# A nanobody against a bacterial peptidyl-prolyl cis-trans isomerase

## The starting interface

The starting design was a 123-residue nanobody that engaged a bacterial peptidyl-prolyl cis-trans isomerase through all three CDRs and part of its framework. All structures and binding effects described here were computed, and none was measured.

Target sequence: MTAATSGDSVRIHYTGTLADGTVFDSSEGREPLEFKLGSGMVIKGFDDGVTGMAVGEKKTVTIPCADAYGEFQPEMVQDVPRAQIPAEIPVEAGLVLQMQSPDGHVMPVKIVKFDDQTVTLDANHDLAGKDLTFALELVSINGTSECGTDGEGGGCGCC

Starting nanobody: QVQLVESGGGLVQAGGSLRLSCTASGRTSTLYSMAWFRQAPGKERDRVSAINLVYGYTWYHDSVKGRFTISRDNAKNTVYLQMNSLKPEDTAVYYCAAEDDSTDYPIVLYPYWGQGTQVTVSS

A model of the two together, with the target as the first chain:
Amino acid sequence: MTAATSGDSVRIHYTGTLADGTVFDSSEGREPLEFKLGSGMVIKGFDDGVTGMAVGEKKTVTIPCADAYGEFQPEMVQDVPRAQIPAEIPVEAGLVLQMQSPDGHVMPVKIVKFDDQTVTLDANHDLAGKDLTFALELVSINGTSECGTDGEGGGCGCC
Amino acid sequence: QVQLVESGGGLVQAGGSLRLSCTASGRTSTLYSMAWFRQAPGKERDRVSAINLVYGYTWYHDSVKGRFTISRDNAKNTVYLQMNSLKPEDTAVYYCAAEDDSTDYPIVLYPYWGQGTQVTVSS
């Protein structure tokens, strides 16, 4: 069996869980995720976990936050005056707002707590600071194990 | 869709400086982070620096802290990487990447990538 290596296009099924067992994402019921190994497109720990797998292999990996969505950054948590939140917004913990910069860029932020005077907004990724566990199943390796019949008119490394 | 184009790579002697640019075009208002990656021959691609386009927070890999500075000009949809005190180990292809929340898969951090620009630091 050919093992997946950097540069391969892979299709993978996964289920991701937090330390408490909560499923934060899964490919079940969807097409497998397709990406190029080693490209930087996905979190590093997931990429590393898939590298070396054979087609049909199932594997469980636990990925430290440094290799996932990074450390929690306390400086991305800010207190703002409650008066700055439009009155029509029902302020409650867990509510996601769209923060707009003066330059017109927008990003989601989450209300993590509030009182009568202050709303605390968190712009960290929801999974920042969290170790993740993935149950992986490699579905296919495209374009590497079958090189020679699909695309070699030239033979110059083009697939 | 978003397209990213890098520029500013080249050959420079150790101790020298270069400034890389990455300009985004297309649906850029939903981008909230951009990053620089680098890949030396035979090595994995590593994130070098990142900047949040809304808050301006920056991140640096330990190997470049104090030498590289990421900055942005949101009016031009451009981020820059100022690389000072360059070392031969900084030799790599440098890639610009961008993040928004449009992907269906949370494990995809950077759906958008540039073509890369070569930086070569001679000893």
């Amino acid at each position: 069996m050919t093992a997946a290596t950097s540069g391969d296009s892979v299709r993978i099924h996964y289920t991701g869980t937090l330390a408490d067992g909560t499923v934060f994402d899964s490919s079940e019921g969807r097409e497998p995720l397709e990406f190029k190994l080693g490209s930087g497109m996905v979190i590093k720990g997931f990429d590393d976990g898939v590298t070396g797998m054979a087609v049909g292999e199932k594997k469980t990996v636990t990925i430290p936050c440094a290799d996932a969505y990074g450390e929690f950054q306390p400086e991305m948590v800010q207190d703002v005056p409650r008066a700055q939140i439009p009155a029509e917004i029902p302020v409650e913990a867990g509510l996601v707002l769209q923060m707009q910069s003066p330059d017109g860029h927008v990003m989601p932020v989450k209300i993590v707590k509030f009182d009568d005077q202050t709303v605390t907004l968190d712009a960290n990724h929801d999974l920042a600071g969290k170790d993740l566990t993935f149950a992986l199943e490699l579905v296919s390796i495209n374009g590497t194990s079958e090189c020679g019949t699909d695309g070699e008119g030239g033979g110059c490394g083009c697939c | 869709q978003v397209q990213l184009v890098e520029s500013g790579g080249g050959l420079v002697q150790a101790g020298g400086s270069l400034r890389l640019s990455c300009t985004a075009s297309g649906r850029t208002s939903t981008l909230y982070s951009m990053a620089w990656f680098r890949q030396a021959p035979g090595k994995e691609r590593d994130r070098v620096s990142a900047i949040n386009l809304v808050y301006g927070y920056t991140w640096y890999h330990d190997s470049v802290k104090g030498r590289f500075t990421i900055s942005r000009d949101n009016a031009k949809n451009t981020v820059y990487l100022q690389m000072n005190s360059l070392k031969p180990e900084d030799t790599a292809v440098y890639y610009c990447a961008a993040e928004d929340d449009s992907t269906d898969y949370p494990i995809v951090l950077y759906p958008y990538w540039g073509q890369g620009t070569q930086v070569t630091v001679s000893s």

Residues are numbered sequentially along each chain, without an antibody numbering scheme. CDR3 placed Ile107 in a hydrophobic pocket formed by the target's Tyr14, Leu33, Ile43, Phe46 and Phe134, and hydrogen-bonded to the target's backbone at Met41 and Ile43. CDR1 and CDR2 lay against the target strand running from His105 to Met107.

## The CDR3 pocket and its flanks

The first design, L109G, was computed to be strongly unfavorable. In CDR3, Leu109 had packed against the target's Ile43 and Tyr69 while pairing its backbone with Met41. With glycine, no reliable pose emerged. Removing the side chain probably both cost that packing and loosened the backbone.

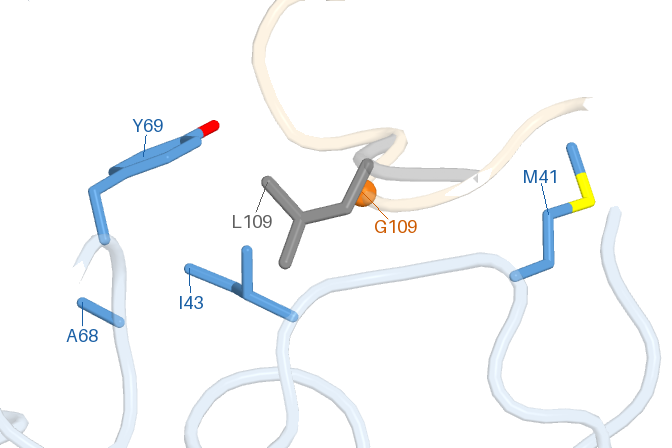
L109G near the target's Met41, Ile43 and Tyr69, with the old side chain gray, the new one orange and target residues blue. Each close-up shows one of several predicted models, with close polar atoms joined by dashes; the description keeps to bonds found in a majority of the models.

Together, L31I, D101P and P106V were predicted to impair binding. In CDR1, Ile31 no longer made the backbone hydrogen bond to the target's His105, and in CDR3, Pro101 gave up a glancing contact with the target's Pro108. Val106 kept proline's contacts and added others with the target's Asp25 and Tyr69. Losses elsewhere, including the nanobody's Val54 packing on the target strand, may have outweighed that gain.

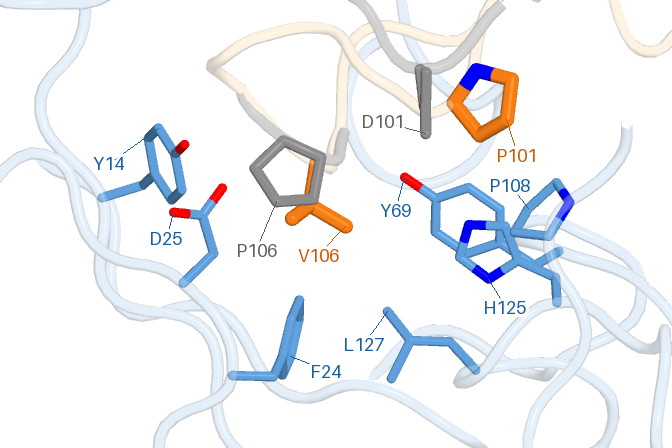
P106V and D101P near the target's Asp25, Tyr69 and Pro108.

V108L alone was heavily disfavored by the calculation. Val108 of CDR3 had rested on the target's Met41, and the leucine design could not be placed with confidence. The site may need valine's small size or its beta branching, which favors an extended backbone.

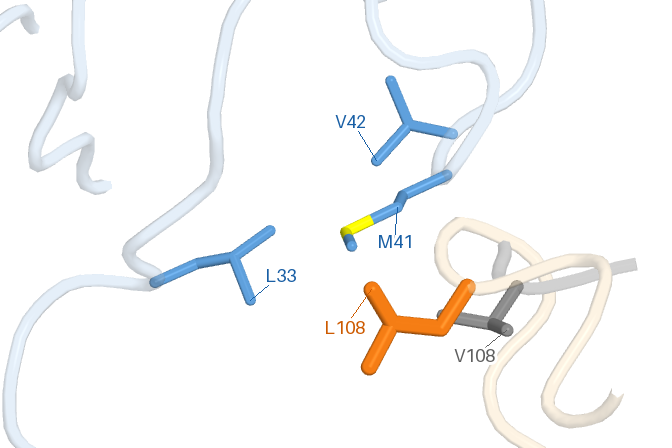
V108L beside the target's Leu33, Met41 and Val42.

The combination of Y32I, I107W and V108T was far inferior by the score and gave no dependable pose. It removed the CDR1 ring that lay on the target's Met107, put a bulky indole at the pocket position, and made the side chain facing the target's Met41 polar. Any of these could have been responsible.

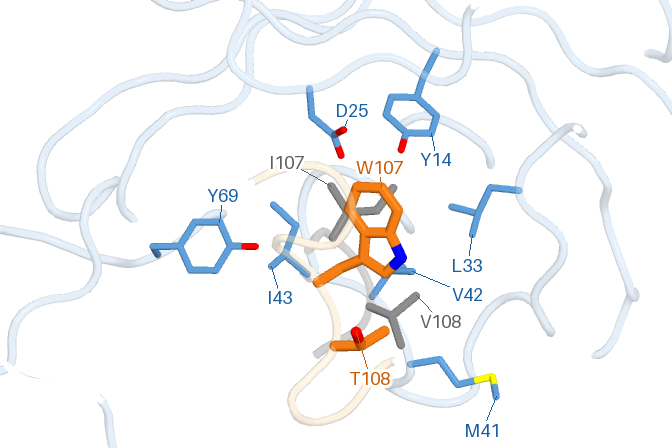
I107W and V108T among the target's Tyr14, Leu33, Met41 and Ile43.

## The target strand and the Arg30 edge

L31R, Y55R and D104E were predicted to impair binding severely, again leaving the pose uncertain. The nanobody's Leu31 and Asp104 had made backbone hydrogen bonds to the target's His105 and Arg30, respectively. Tyr55 of CDR2 had covered a largely nonpolar target patch including Met107, Val109 and Ala123. Arginine seems a poor match there, although its effect was not isolated.

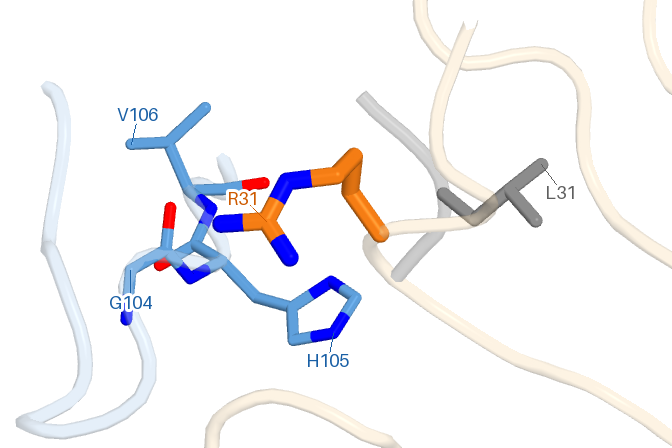
L31R near the target's Gly104, His105 and Val106, with the variant laid onto the earlier design's pose.

A design carrying Y55F, D101Y and P106G was computed to be favorable and became the running best. Phe55 stayed on the nonpolar patch, exchanging the target's Gln78 for Met99. Where aspartate had only grazed the target, Tyr101 packed against its Val106, Met107 and Pro108. Gly106 gave up proline's packing but hydrogen-bonded through its backbone to the target's Asp25 as well as Tyr69. The nanobody's Ser29 also paired with the target strand. Broader aromatic packing and a freed backbone NH are both plausible contributors.

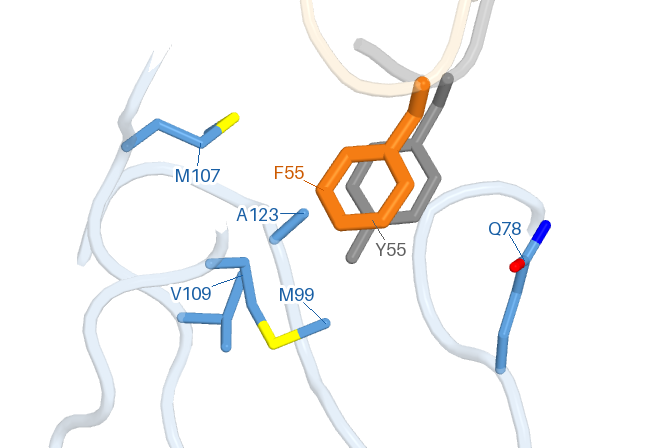
Y55F among the target's Gln78, Met99, Met107, Val109 and Ala123.

Against this new running best, Y105W was strongly disfavored by the calculation. In CDR3, Tyr105 had packed on the target's Tyr14, Arg30 and Leu33 and hydrogen-bonded to the backbone of Glu31. Tryptophan merely brushed the target's Asp25 and Arg30, suggesting that the larger ring could not sit where the phenol had.

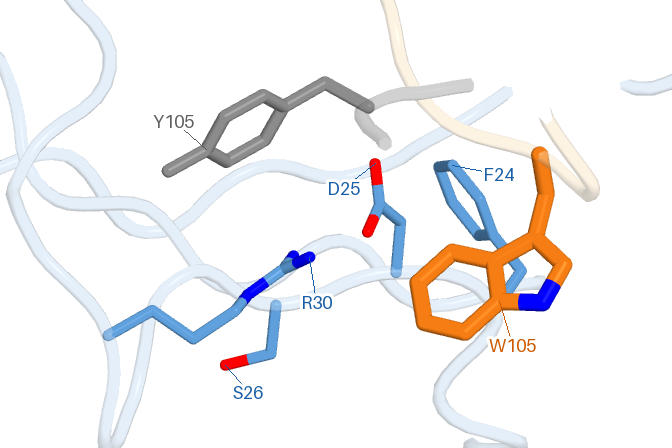
Y105W near the target's Asp25 and Arg30, with the old binder laid onto the new pose.

F55L, Y57M and V108W proved far inferior by the score, with no trustworthy pose. Leucine shrank the side chain on the nonpolar patch, and methionine removed the CDR2 hydroxyl available to the target's Glu75 and Gln78. Tryptophan added bulk where Val108 had met the target's Leu33 and Met41. Since leucine alone had fared badly at 108, that substitution is a reasonable suspect.

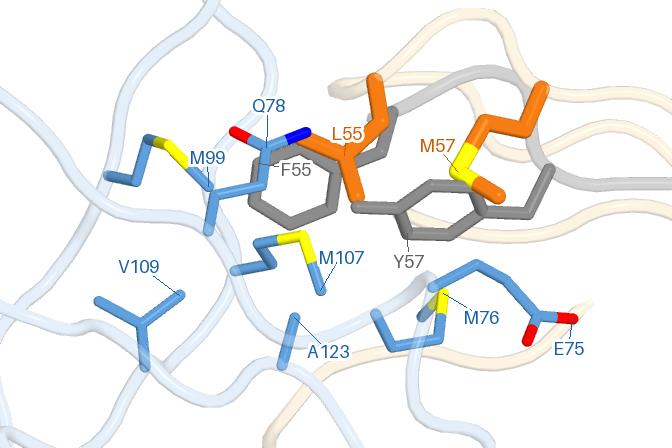
F55L and Y57M near the target's Glu75, Met76, Gln78 and Met107.

The calculation also strongly disfavored S29L, L31A and V108M, and found no convincing pose. The nanobody's Ser29 and Leu31 had bonded through their backbones to the target's Val106 and His105, so their side chains' roles were unclear. Methionine at 108 was another longer replacement for valine without its beta branch, but cannot be blamed alone.

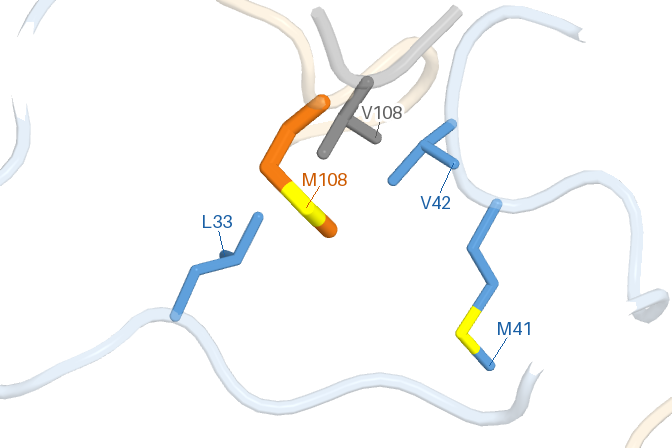
V108M beside the target's Leu33, Met41 and Val42.

V54W, in CDR2, was predicted to impair binding greatly. Valine had packed along the target's His105, Val106 and Met107. Tryptophan reached onward to the target's Met99, Gln100 and Ser101 but left Val106. Meanwhile the nanobody's Phe55 lost the target's Val109, and Ile107 lost its backbone bond to the target's Asp25. The ring may have gained its contacts by unsettling others.

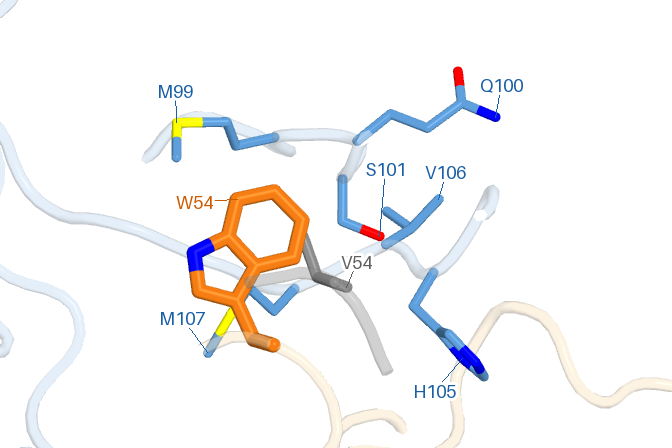
V54W near the target's Met99, Gln100, Ser101, His105 and Met107.

S29Y, L31Y and N52V were together computed to be highly unfavorable, and the pose shifted. Tyr29 packed on the target's Val106 in place of serine's backbone pairing, while Tyr31 lost the bond to the target's His105. Val52 of CDR2 lacked even asparagine's faint contact with the target's Met107. The framework's Glu44 also lost its salt bridge to the target's Lys44. The added CDR1 bulk may have pushed that loop off the strand.

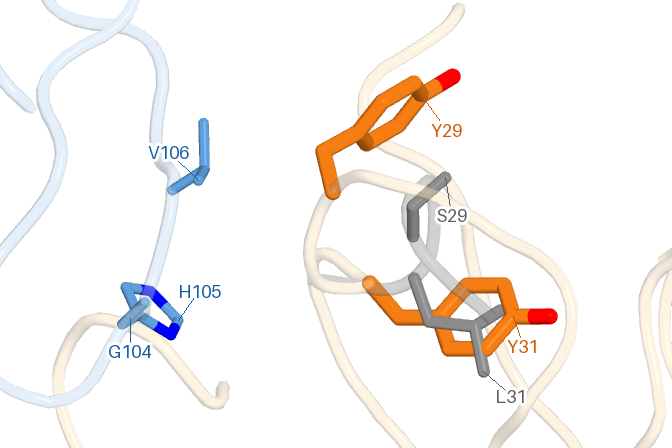
S29Y and L31Y beside the target's Gly104, His105 and Val106.

## CDR3 around Met41, Asp25 and Asp126

F55L, G106D and Y110I made a design much inferior by the score. Leu55 held the target's Met76 and Met99 but left the rest of the nonpolar patch. Ile110 kept the backbone pairing with the target's Met41 and added packing there. Asp106 traded glycine's backbone bonds for a hydrogen bond to the target's Tyr14 and a salt bridge to Arg30, but sat close to the like-charged Asp25. The nanobody's Tyr105 lost its packing on those same partners, Tyr14 and Arg30, so displacement and repulsion may both have mattered.

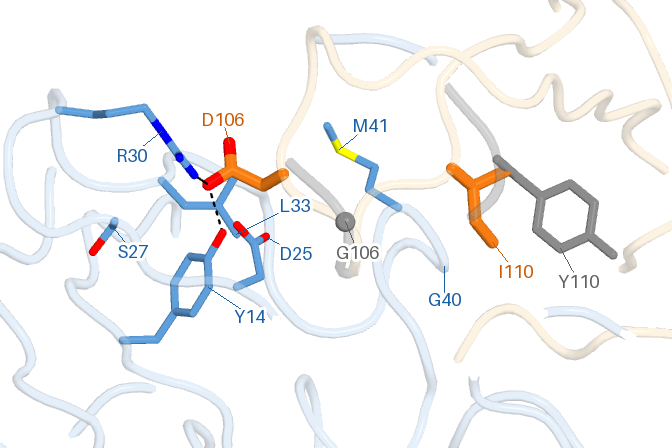
G106D and Y110I near the target's Tyr14, Asp25, Arg30 and Met41.

F55L with I107P and L109K was favored by the calculation and became the running best. The pose shifted, bringing Leu55 onto the target's Glu75 and Met76. Pro107 touched less of the pocket than isoleucine and lost the Asp25 bond, but kept the target's Tyr14, Phe46 and Phe134 and the backbone bond to Ile43. A proline fits the chemistry of a prolyl isomerase, and its ring may have stiffened the loop. Lys109 preserved leucine's contacts, presumably using its aliphatic stem for packing. CDR1 lost backbone bonds to the strand, while its Tyr32 moved onto the target's Met76, Asn124 and His125. No single substitution can take the credit.

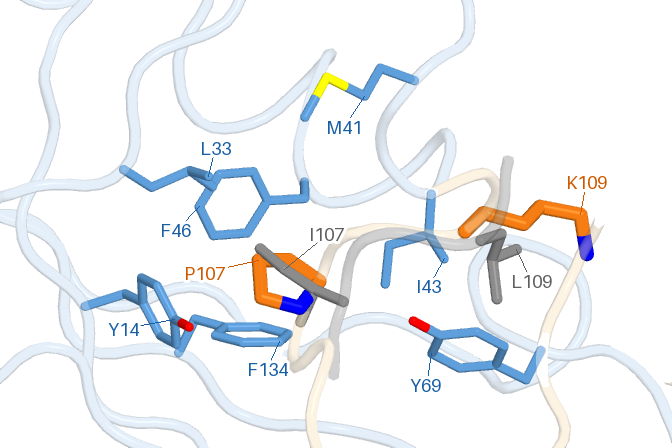
I107P and L109K among the target's Tyr14, Met41, Ile43, Phe46, Tyr69 and Phe134.

On that background, S29F, V108I and K109P were predicted to impair binding sharply. Phe29 touched the target's Gln98 instead of Val106, and Ile108 kept the target's Leu33 and Tyr69 but lost Met41. Pro109 still packed against the target's Ile43 and Tyr69, but proline has no backbone NH to donate. Backbone pairing with the target's Met41 vanished at both 109 and 110, a likely cause of the decline.

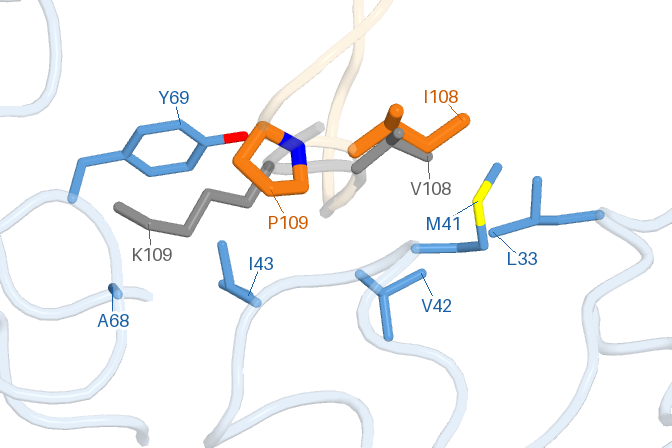
K109P and V108I near the target's Leu33, Met41, Ile43 and Tyr69.

T103H was computed to be favorable and was carried forward. In CDR3, threonine had packed on the target's Asp126 and Leu127. Histidine kept both, reached the target's Phe24, and hydrogen-bonded to Asp126 through side chain and backbone. A ring that can both pack and donate a hydrogen bond probably suited this mixed surface, even though the nanobody's Tyr101 lost packing on the target's Asn124 and His125.

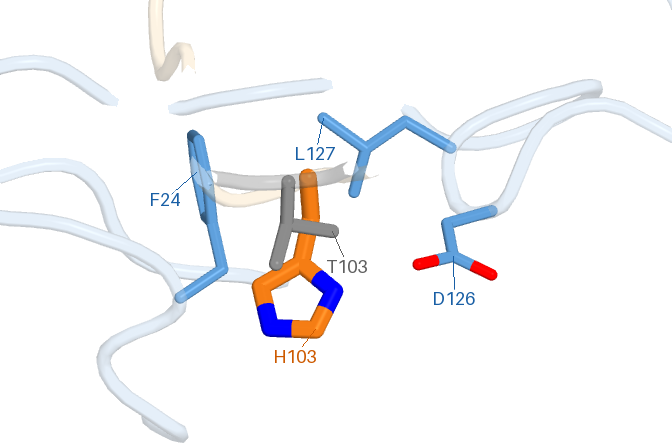
T103H beside the target's Phe24, Asp126 and Leu127.

## The complex as a whole

The best design overall carried Y55L, D101Y, T103H, P106G, I107P and L109K. It was far superior to the start by the score, and its interface was modelled with confidence.

Final nanobody: QVQLVESGGGLVQAGGSLRLSCTASGRTSTLYSMAWFRQAPGKERDRVSAINLVLGYTWYHDSVKGRFTISRDNAKNTVYLQMNSLKPEDTAVYYCAAEDYSHDYGPVKYPYWGQGTQVTVSS

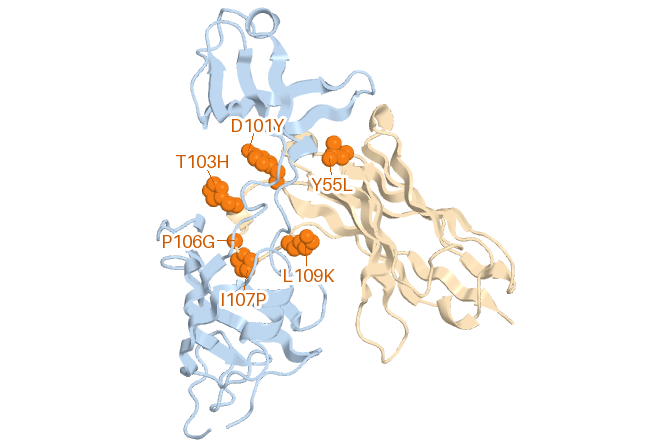
The final complex, with the target pale blue, the nanobody pale orange and the side chains that differ from the start as orange spheres.

The predictions favor an interface carried by nanobody positions 106 to 110: glycine bonding to the target's Asp25 and Tyr69, a compact nonpolar residue such as proline in the aromatic pocket, and valine at 108. Position 109 appears to need an aliphatic stretch and a free backbone NH, keeping it and 110 paired with the target's Met41. Tyrosine at 101 and histidine at 103 suit the target's surface around Asp126, while valine at 54 and leucine at 55 fit near its Met76.

The clearest things to avoid, each tested alone, are glycine at 109, leucine at 108, and tryptophan at 54 or 105. Proline at 109, aspartate at 106 and bulky residues at 29 and 31 also look unpromising, although they appeared only in combinations.